The target is a DUF2922 domain-containing protein from Turicibacter, and the sequence used may cover only one domain. The binding site spans a helix, several strands and their adjoining loops, and the binder is an antibody Fv.

Target sequence: MEETYTLTCKFKDTENKTRSIEINNPTEDLSDDKILDFMNYVIDSEVLVLNELQPDLKYASIAGACLTTKRVEEITLV

Starting design: VH: QVQLVQSGAEVKKPGASVKVSCKASGYGSKYYDIHWVRQAPGQGLEWMGYIAMKYGIAKYNEKFKGKATMTSDTSASTAYMELSSLRSDDTAVYYCARIKFGFDDGLAYWGQGTTVTVSS VL: DIVMTQSPSTLSASVGDRVTITCKASQSISNDLAWYQQKPGKAPKLLISDASSLASGVPSRFSGSGSGTEFTLTISSLQPDDFATYFCQQYYSARRTFGQGTKLEIK

This is the structural model for those sequences.
Amino acid sequence: MEETYTLTCKFKDTENKTRSIEINNPTEDLSDDKILDFMNYVIDSEVLVLNELQPDLKYASIAGACLTTKRVEEITLV
Amino acid sequence: QVQLVQSGAEVKKPGASVKVSCKASGYGSKYYDIHWVRQAPGQGLEWMGYIAMKYGIAKYNEKFKGKATMTSDTSASTAYMELSSLRSDDTAVYYCARIKFGFDDGLAYWGQGTTVTVSS
Amino acid sequence: DIVMTQSPSTLSASVGDRVTITCKASQSISNDLAWYQQKPGKAPKLLISDASSLASGVPSRFSGSGSGTEFTLTISSLQPDDFATYFCQQYYSARRTFGQGTKLEIK
């Protein structure tokens, strides 16, 4: 049995388009407050480049987040 | 605790302008869009647009382009909506609203509403 | 714009009744639909998001269903506090639209 986790952080950019950052297999101690702190940092710091050809395009606001769990169980043939 | 507190009721004459404020409290409030919704007397709800608080970038319902101007003061965590060239049919309650952090875009937090009355 | 049409416009019912309000979208909106309750002189209150997810603090007698173009809000056993106006709203597009509202009145 295999479980994988993906954290999807959704934002609106400065052109009002939805943008996502996906984090595969985030740490186990992930709380809503830690996710919010990360997303606030992304917006405040402006360290992530959305498009190098559009340097003024930035993450502008929070649109939400979700944690997706994928569980794969092998069907046993007898 | 998220709260949206709006400015008080306004009575205006046709042709005037009015500026409604919406102060957002709570941790990280400046990182959320503030939506504006109007409700004319005895009528339904009408979405006017939203503003991204940090950069002051607004998306308008086309019906209200030229009528409404949305701005923000990020340091005060306050959104503003100005209505210009007021007419009697601009009489309404104006709400600000915001999503809750989570999986969906339902407007979970609402201001108390600001009544704008336009009369001769 | 995506037009949201509610039916009925007015519904008369008694305490204890099961009531259903319908919201129809002019095009598919997946499950990107919210339901709001509004009492006179008050701001709207979010009841349901994503068509069927109950908002925090909302009594379990409220339920939502549907996807695509047709959605319903159901109150399984009407209480006195439930007499209000109900609005649906789509957020499938960035330009949100509300239904025209359904006024639920005491019979």

Residues are numbered sequentially along each chain, and binder residues are labelled heavy or light. On the target, the helix presents L36, D37, N40, I43 and D44, the strand residues include A60 through C66, and loops supply T14, E46 and K58. All structures and binding changes described here are computational predictions, not experimental observations.

The first mutant, heavy Y32H, replaces a CDR-H1 tyrosine that rests against target I62. It is predicted to bind far less tightly than the starting design. No reliable bound structure emerges, so contacts cannot explain the loss, although histidine may be too polar for this spot.

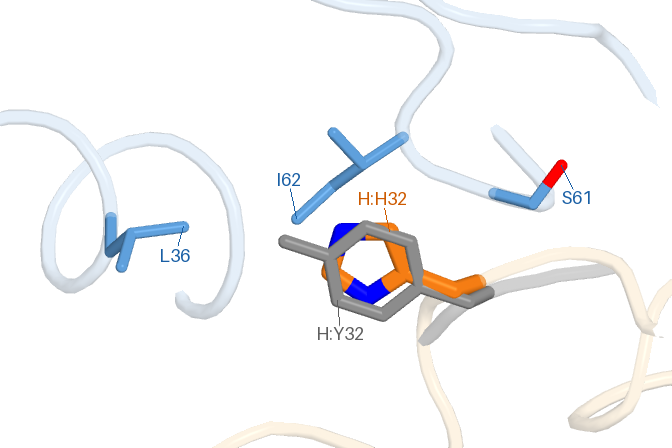
Heavy Y32H, with the old side chain in gray, the new one in orange, and target L36, S61 and I62 in blue. The close-ups each come from a single predicted structure, whose polar contacts are dashed; the text goes by what most predictions agree on, which may be fewer bonds.

Heavy Y32F removes only the hydroxyl from the same tyrosine beside target I62. This mutant is kept, as its computed binding is better. The phenylalanine touches target L36 as well as I62, suggesting that these aliphatic side chains prefer a wholly nonpolar ring.

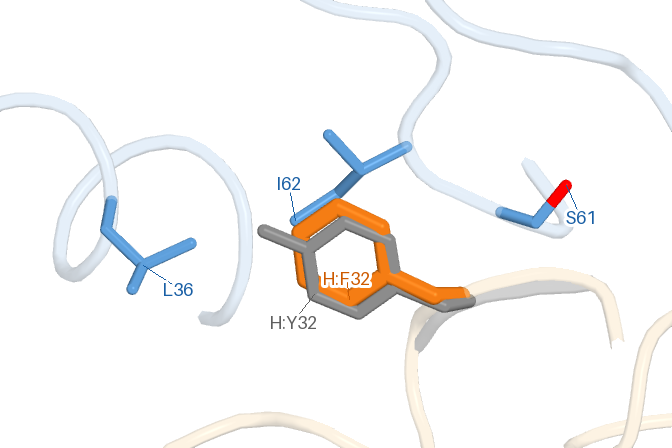
Heavy Y32F with target L36, S61 and I62.

In CDR-H2, heavy I57F enlarges a residue lying against target T14. The substitution compromises predicted affinity and is discarded. The ring keeps target T14 and reaches A60, so the contacts offer no clear reason for the decline.

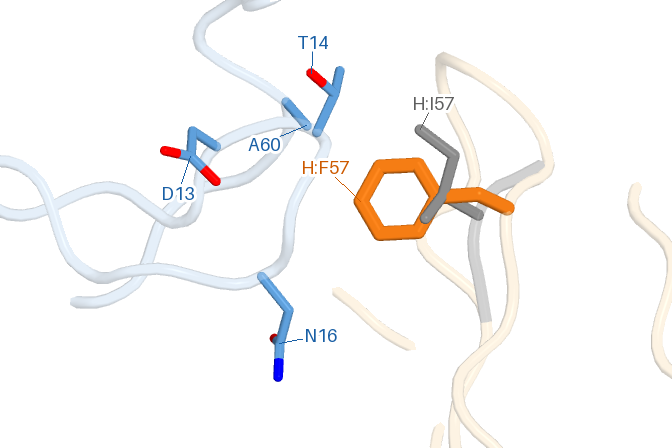
Heavy I57F with target D13, T14, N16 and A60.

Heavy Y31I alters a CDR-H1 tyrosine that contacts target N40, I43, D44 and I62, hydrogen-bonds to D44 and pairs its backbone with that of I62. Modelled binding is about as strong as in the best design so far, and the tyrosine stays. Isoleucine gives up target D44 but keeps the other partners, which suggests that the hydroxyl's hydrogen bond is dispensable.

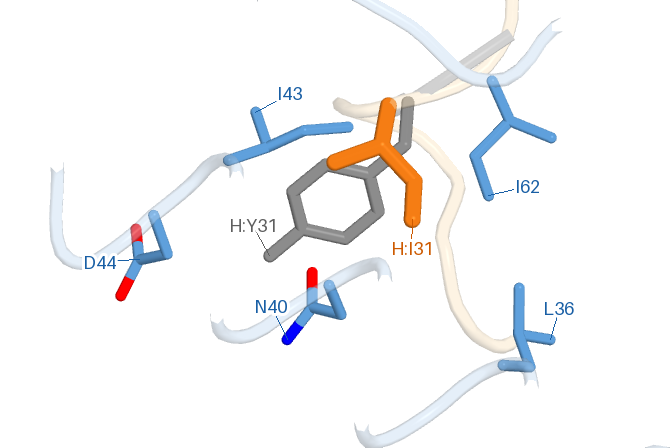
Heavy Y31I with target L36, N40, I43, D44 and I62.

Heavy Y55T shortens a CDR-H2 residue that touches target T14, K58 and A60 and hydrogen-bonds to E46. Once it is made, the predicted interaction is undermined, and the mutant is set aside. Of those partners threonine retains only target A60, probably because it cannot reach the loops.

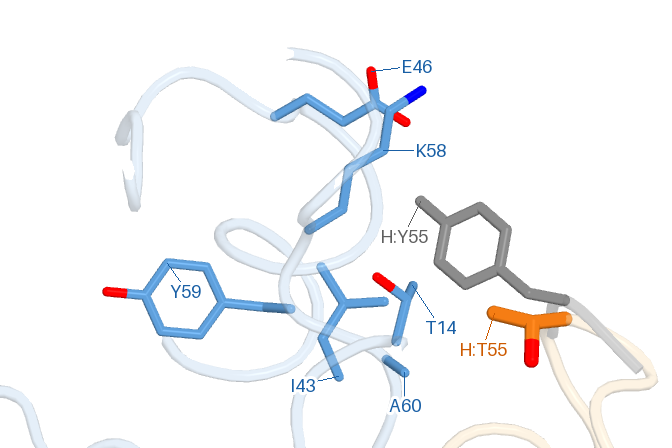
Heavy Y55T with target T14, E46, K58 and A60.

Heavy Y31D puts an acid in place of the tyrosine that lies along the target helix and hydrogen-bonds to its D44. For computed binding the change is about neutral, and it is not adopted. Aspartate still touches target I43 and I62 and preserves the backbone pairing. It brings a like charge near target D44, whose salt bridge passes from heavy K54 to heavy K30, a rearrangement that may accommodate the repulsion.

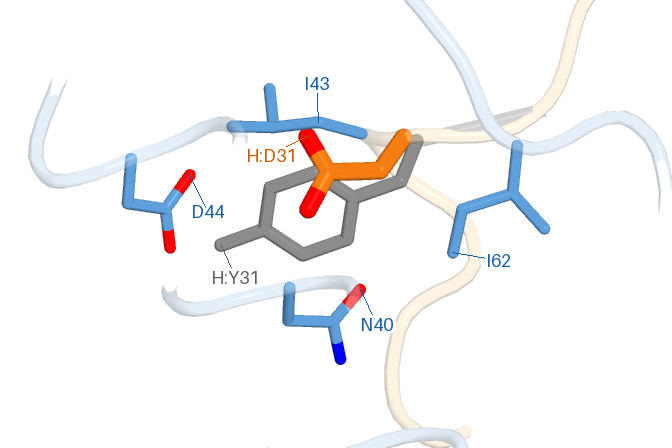
Heavy Y31D with target N40, I43, D44 and I62.

In CDR-H3, heavy F101D replaces a ring nestled among target D32, I35, L36, M39, I62, G64 and A65. The mutant is expected to bind less tightly than the best design so far. Aspartate touches only target L36, and heavy F32 loses its own contact with that residue. A carboxylate is probably costly to desolvate in this largely hydrophobic patch.

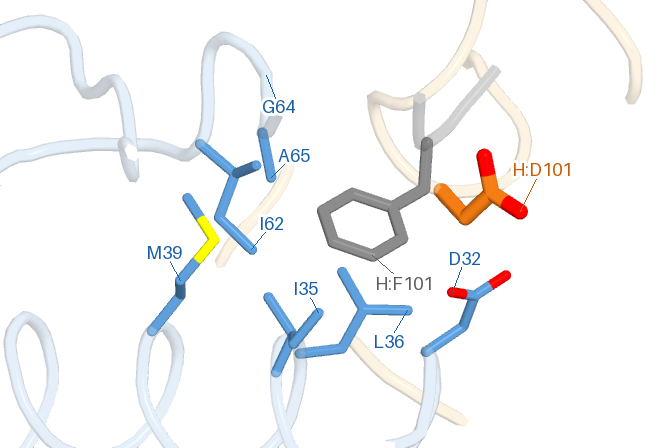
Heavy F101D with target I35, L36, M39, I62 and A65.

Heavy Y55R exchanges the tyrosine that meets target T14, E46, K58 and A60 for a long, basic residue. The prediction is essentially no gain and no loss, so tyrosine remains. Arginine loses target T14 but keeps K58 and A60, forms a salt bridge with E46 and hydrogen-bonds to the backbone of I43 and Y59. Taken with the threonine result, this suggests that reach and a polar tip matter more than aromaticity.

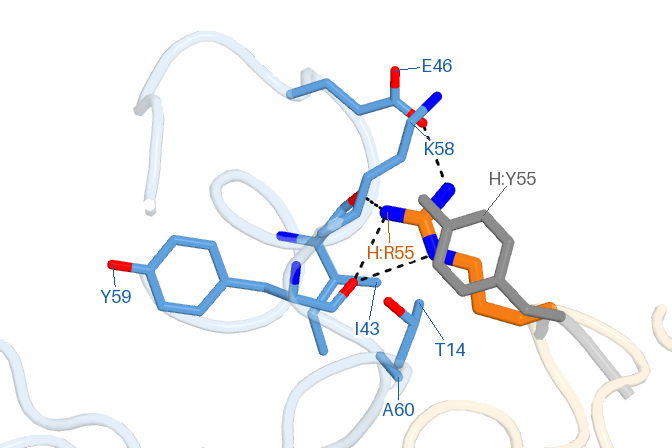
Heavy Y55R with target T14, I43, E46, K58, Y59 and A60.

Heavy F101V puts a small, branched side chain where phenylalanine fills the patch around target L36, M39 and I62. It improves predicted affinity and is carried forward with heavy Y32F. Like aspartate, valine touches only target L36, so nonpolar character seems to count for more than extensive contact. Shifts elsewhere may contribute: heavy Y27 moves from target L36 onto D33 and D37, and heavy K30 replaces heavy K54 in the salt bridge to target D44.

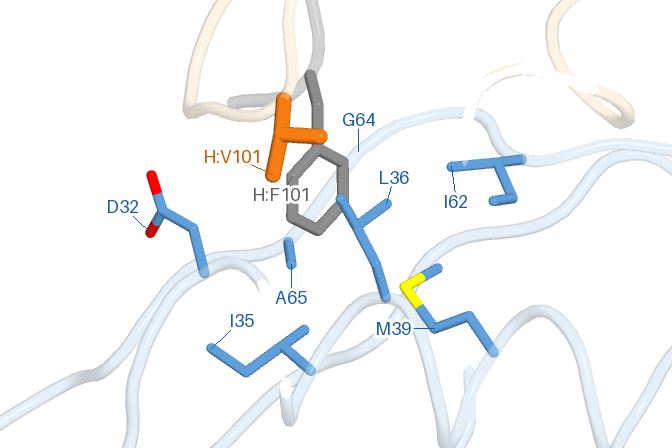
Heavy F101V with target I35, L36, M39, I62 and A65.

Heavy G28Y adds a large side chain at a CDR-H1 glycine that only grazes target L36, N40 and I62. In this mutant, modelled binding is weaker than in the best design so far. The tyrosine lies against target L36, D37 and N40 and hydrogen-bonds to target D37 and the backbone of target D33. However, heavy Y27 loses its hold on both aspartates, so the new contacts may simply displace more useful ones.

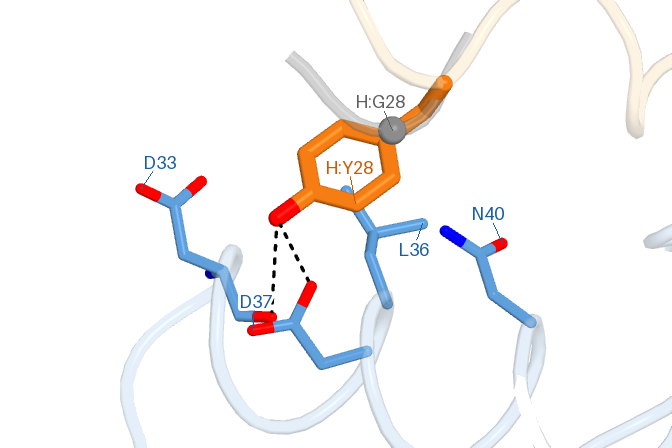
Heavy G28Y with target D33, L36, D37 and N40.

Heavy A52N changes a CDR-H2 alanine in marginal contact with target S61. The computed interaction is strengthened, and the substitution joins heavy Y32F+F101V. Asparagine sits against target A60 and hydrogen-bonds to its backbone. This apparently outweighs the loss of polar links from heavy D33 and heavy Y50 to target K12, and of heavy Y31 packing against target I62.

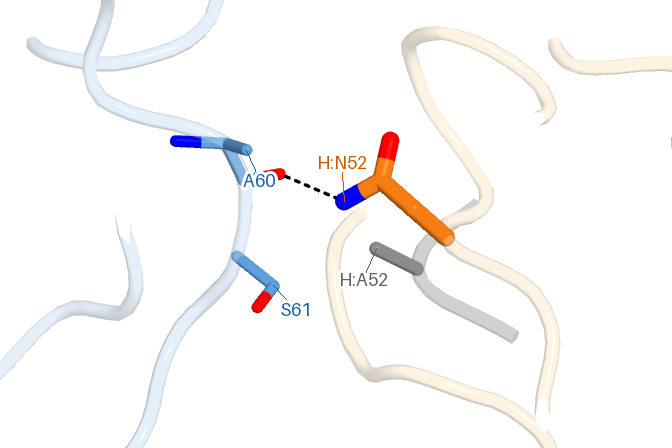
Heavy A52N with target A60 and S61.

Heavy Y31G removes the side chain that now covers target N40, I43 and D44. The change is predicted to be detrimental to binding and is not retained. Glycine still pairs with the backbone of target I62 and hydrogen-bonds to N40, but the packing disappears, as does the salt bridge from heavy K30 to target D44. Tyrosine, isoleucine and aspartate all touch target I43, so that contact, or the lower flexibility of a non-glycine backbone, may be what matters.

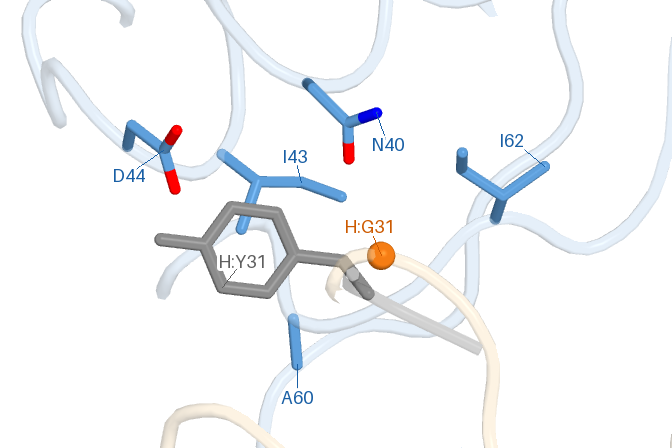
Heavy Y31G with target N40, I43, D44, A60 and I62.

Heavy D33N neutralizes a CDR-H1 aspartate that hydrogen-bonds to target S61. The mutant is predicted to bind less tightly than the best design so far. Asparagine keeps that hydrogen bond, so direct contacts do not explain the result. The negative charge itself may be useful.

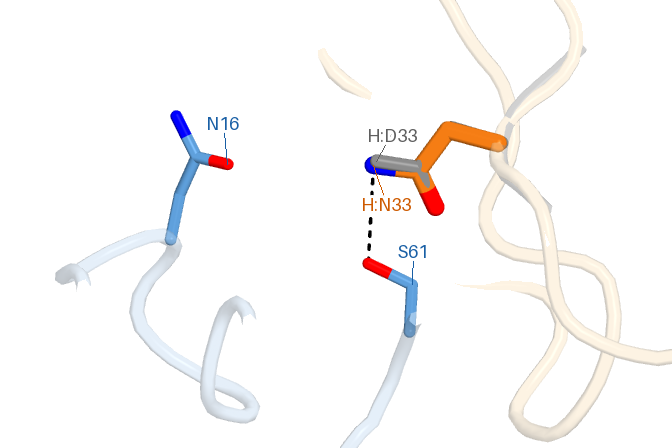
Heavy D33N with target N16 and S61.

Heavy D33H replaces the same partner of target S61 with a bulkier ring. This mutant is dropped, its computed binding being far worse. The antibody adopts a different pose, in which histidine contacts target N40 and D44 and hydrogen-bonds to the latter. Added bulk and lost charge may together disfavor the original arrangement.

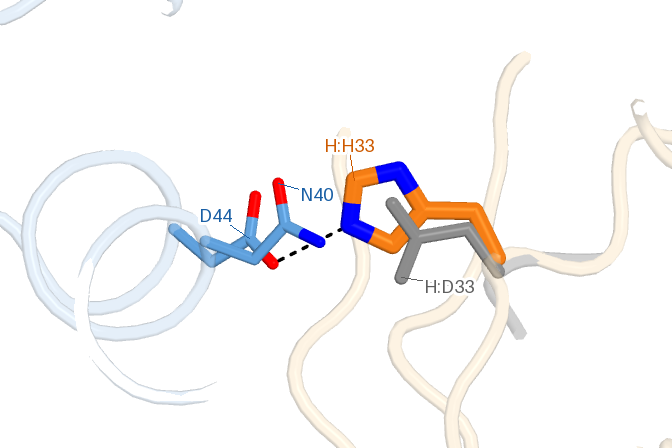
Heavy D33H with target N40 and D44, the old binder superimposed on the new pose.

In CDR-H2, heavy Y50Q replaces a tyrosine that hydrogen-bonds to target N16. Predicted affinity is roughly conserved, and the tyrosine is left in place. Glutamine only brushes target N16, implying that the hydrogen bond contributes little.

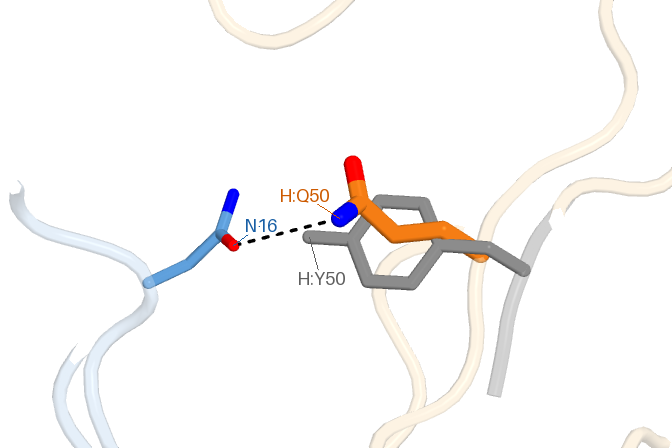
Heavy Y50Q with target N16.

Heavy K100G removes a CDR-H3 side chain that has no persistent contact with the target. Modelled binding is stronger than in the best design so far, and the substitution is kept. Glycine makes no lasting contact either, but the backbone hydrogen bond with target A65 shifts from heavy G102 to heavy V101. Heavy F103 also gains contact with target T8 and a backbone hydrogen bond to target K10. The glycine probably lets the loop settle more favorably against the strands.

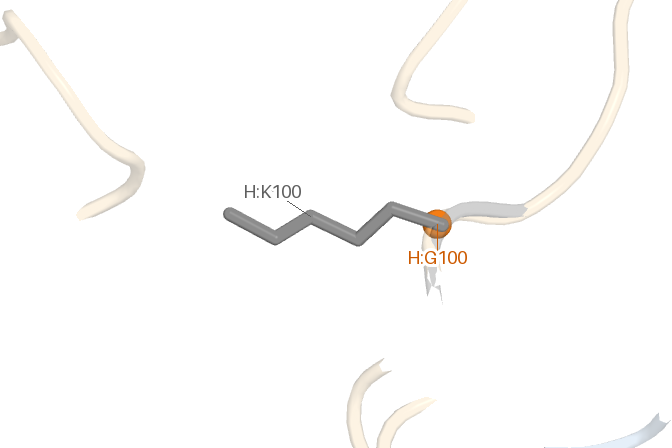
Heavy K100G, with no target residue near enough to be drawn.

The best design overall is heavy Y32F+A52N+K100G+F101V, with the light chain unchanged. It is predicted to bind far better than the starting design, and its interface is modelled with confidence.

Final design: VH: QVQLVQSGAEVKKPGASVKVSCKASGYGSKYFDIHWVRQAPGQGLEWMGYINMKYGIAKYNEKFKGKATMTSDTSASTAYMELSSLRSDDTAVYYCARIGVGFDDGLAYWGQGTTVTVSS VL: DIVMTQSPSTLSASVGDRVTITCKASQSISNDLAWYQQKPGKAPKLLISDASSLASGVPSRFSGSGSGTEFTLTISSLQPDDFATYFCQQYYSARRTFGQGTKLEIK

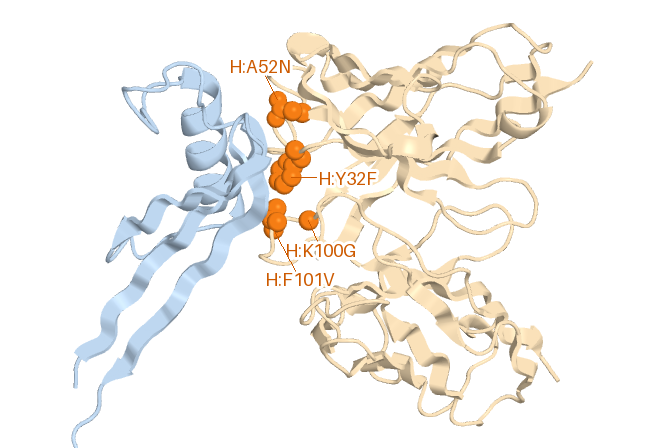
The final complex, with the target in pale blue, the binder in pale orange and the side chains that differ from the start as orange spheres.

The predictions favor a heavy-chain interface in which heavy positions 31 and 101 pair their backbones with target I62 and A65. Around target L36 and I62 they favor nonpolar side chains, namely phenylalanine at heavy 32 and valine at heavy 101. Glycine is preferred at heavy 100, with heavy F103 lying across the strands. Among polar contacts, the predictions favor aspartate at heavy 33 facing target S61, asparagine at heavy 52 bonding to the backbone of target A60, and a long tyrosine or arginine at heavy 55 reaching target E46 and K58. Heavy 31 accepts varied side chains that touch target I43, and heavy 50 tolerates glutamine. The predictions argue most strongly against histidine at heavy 32 or 33, and also against tyrosine at heavy 28, glycine at heavy 31, asparagine at heavy 33, threonine at heavy 55, phenylalanine at heavy 57 and aspartate at heavy 101.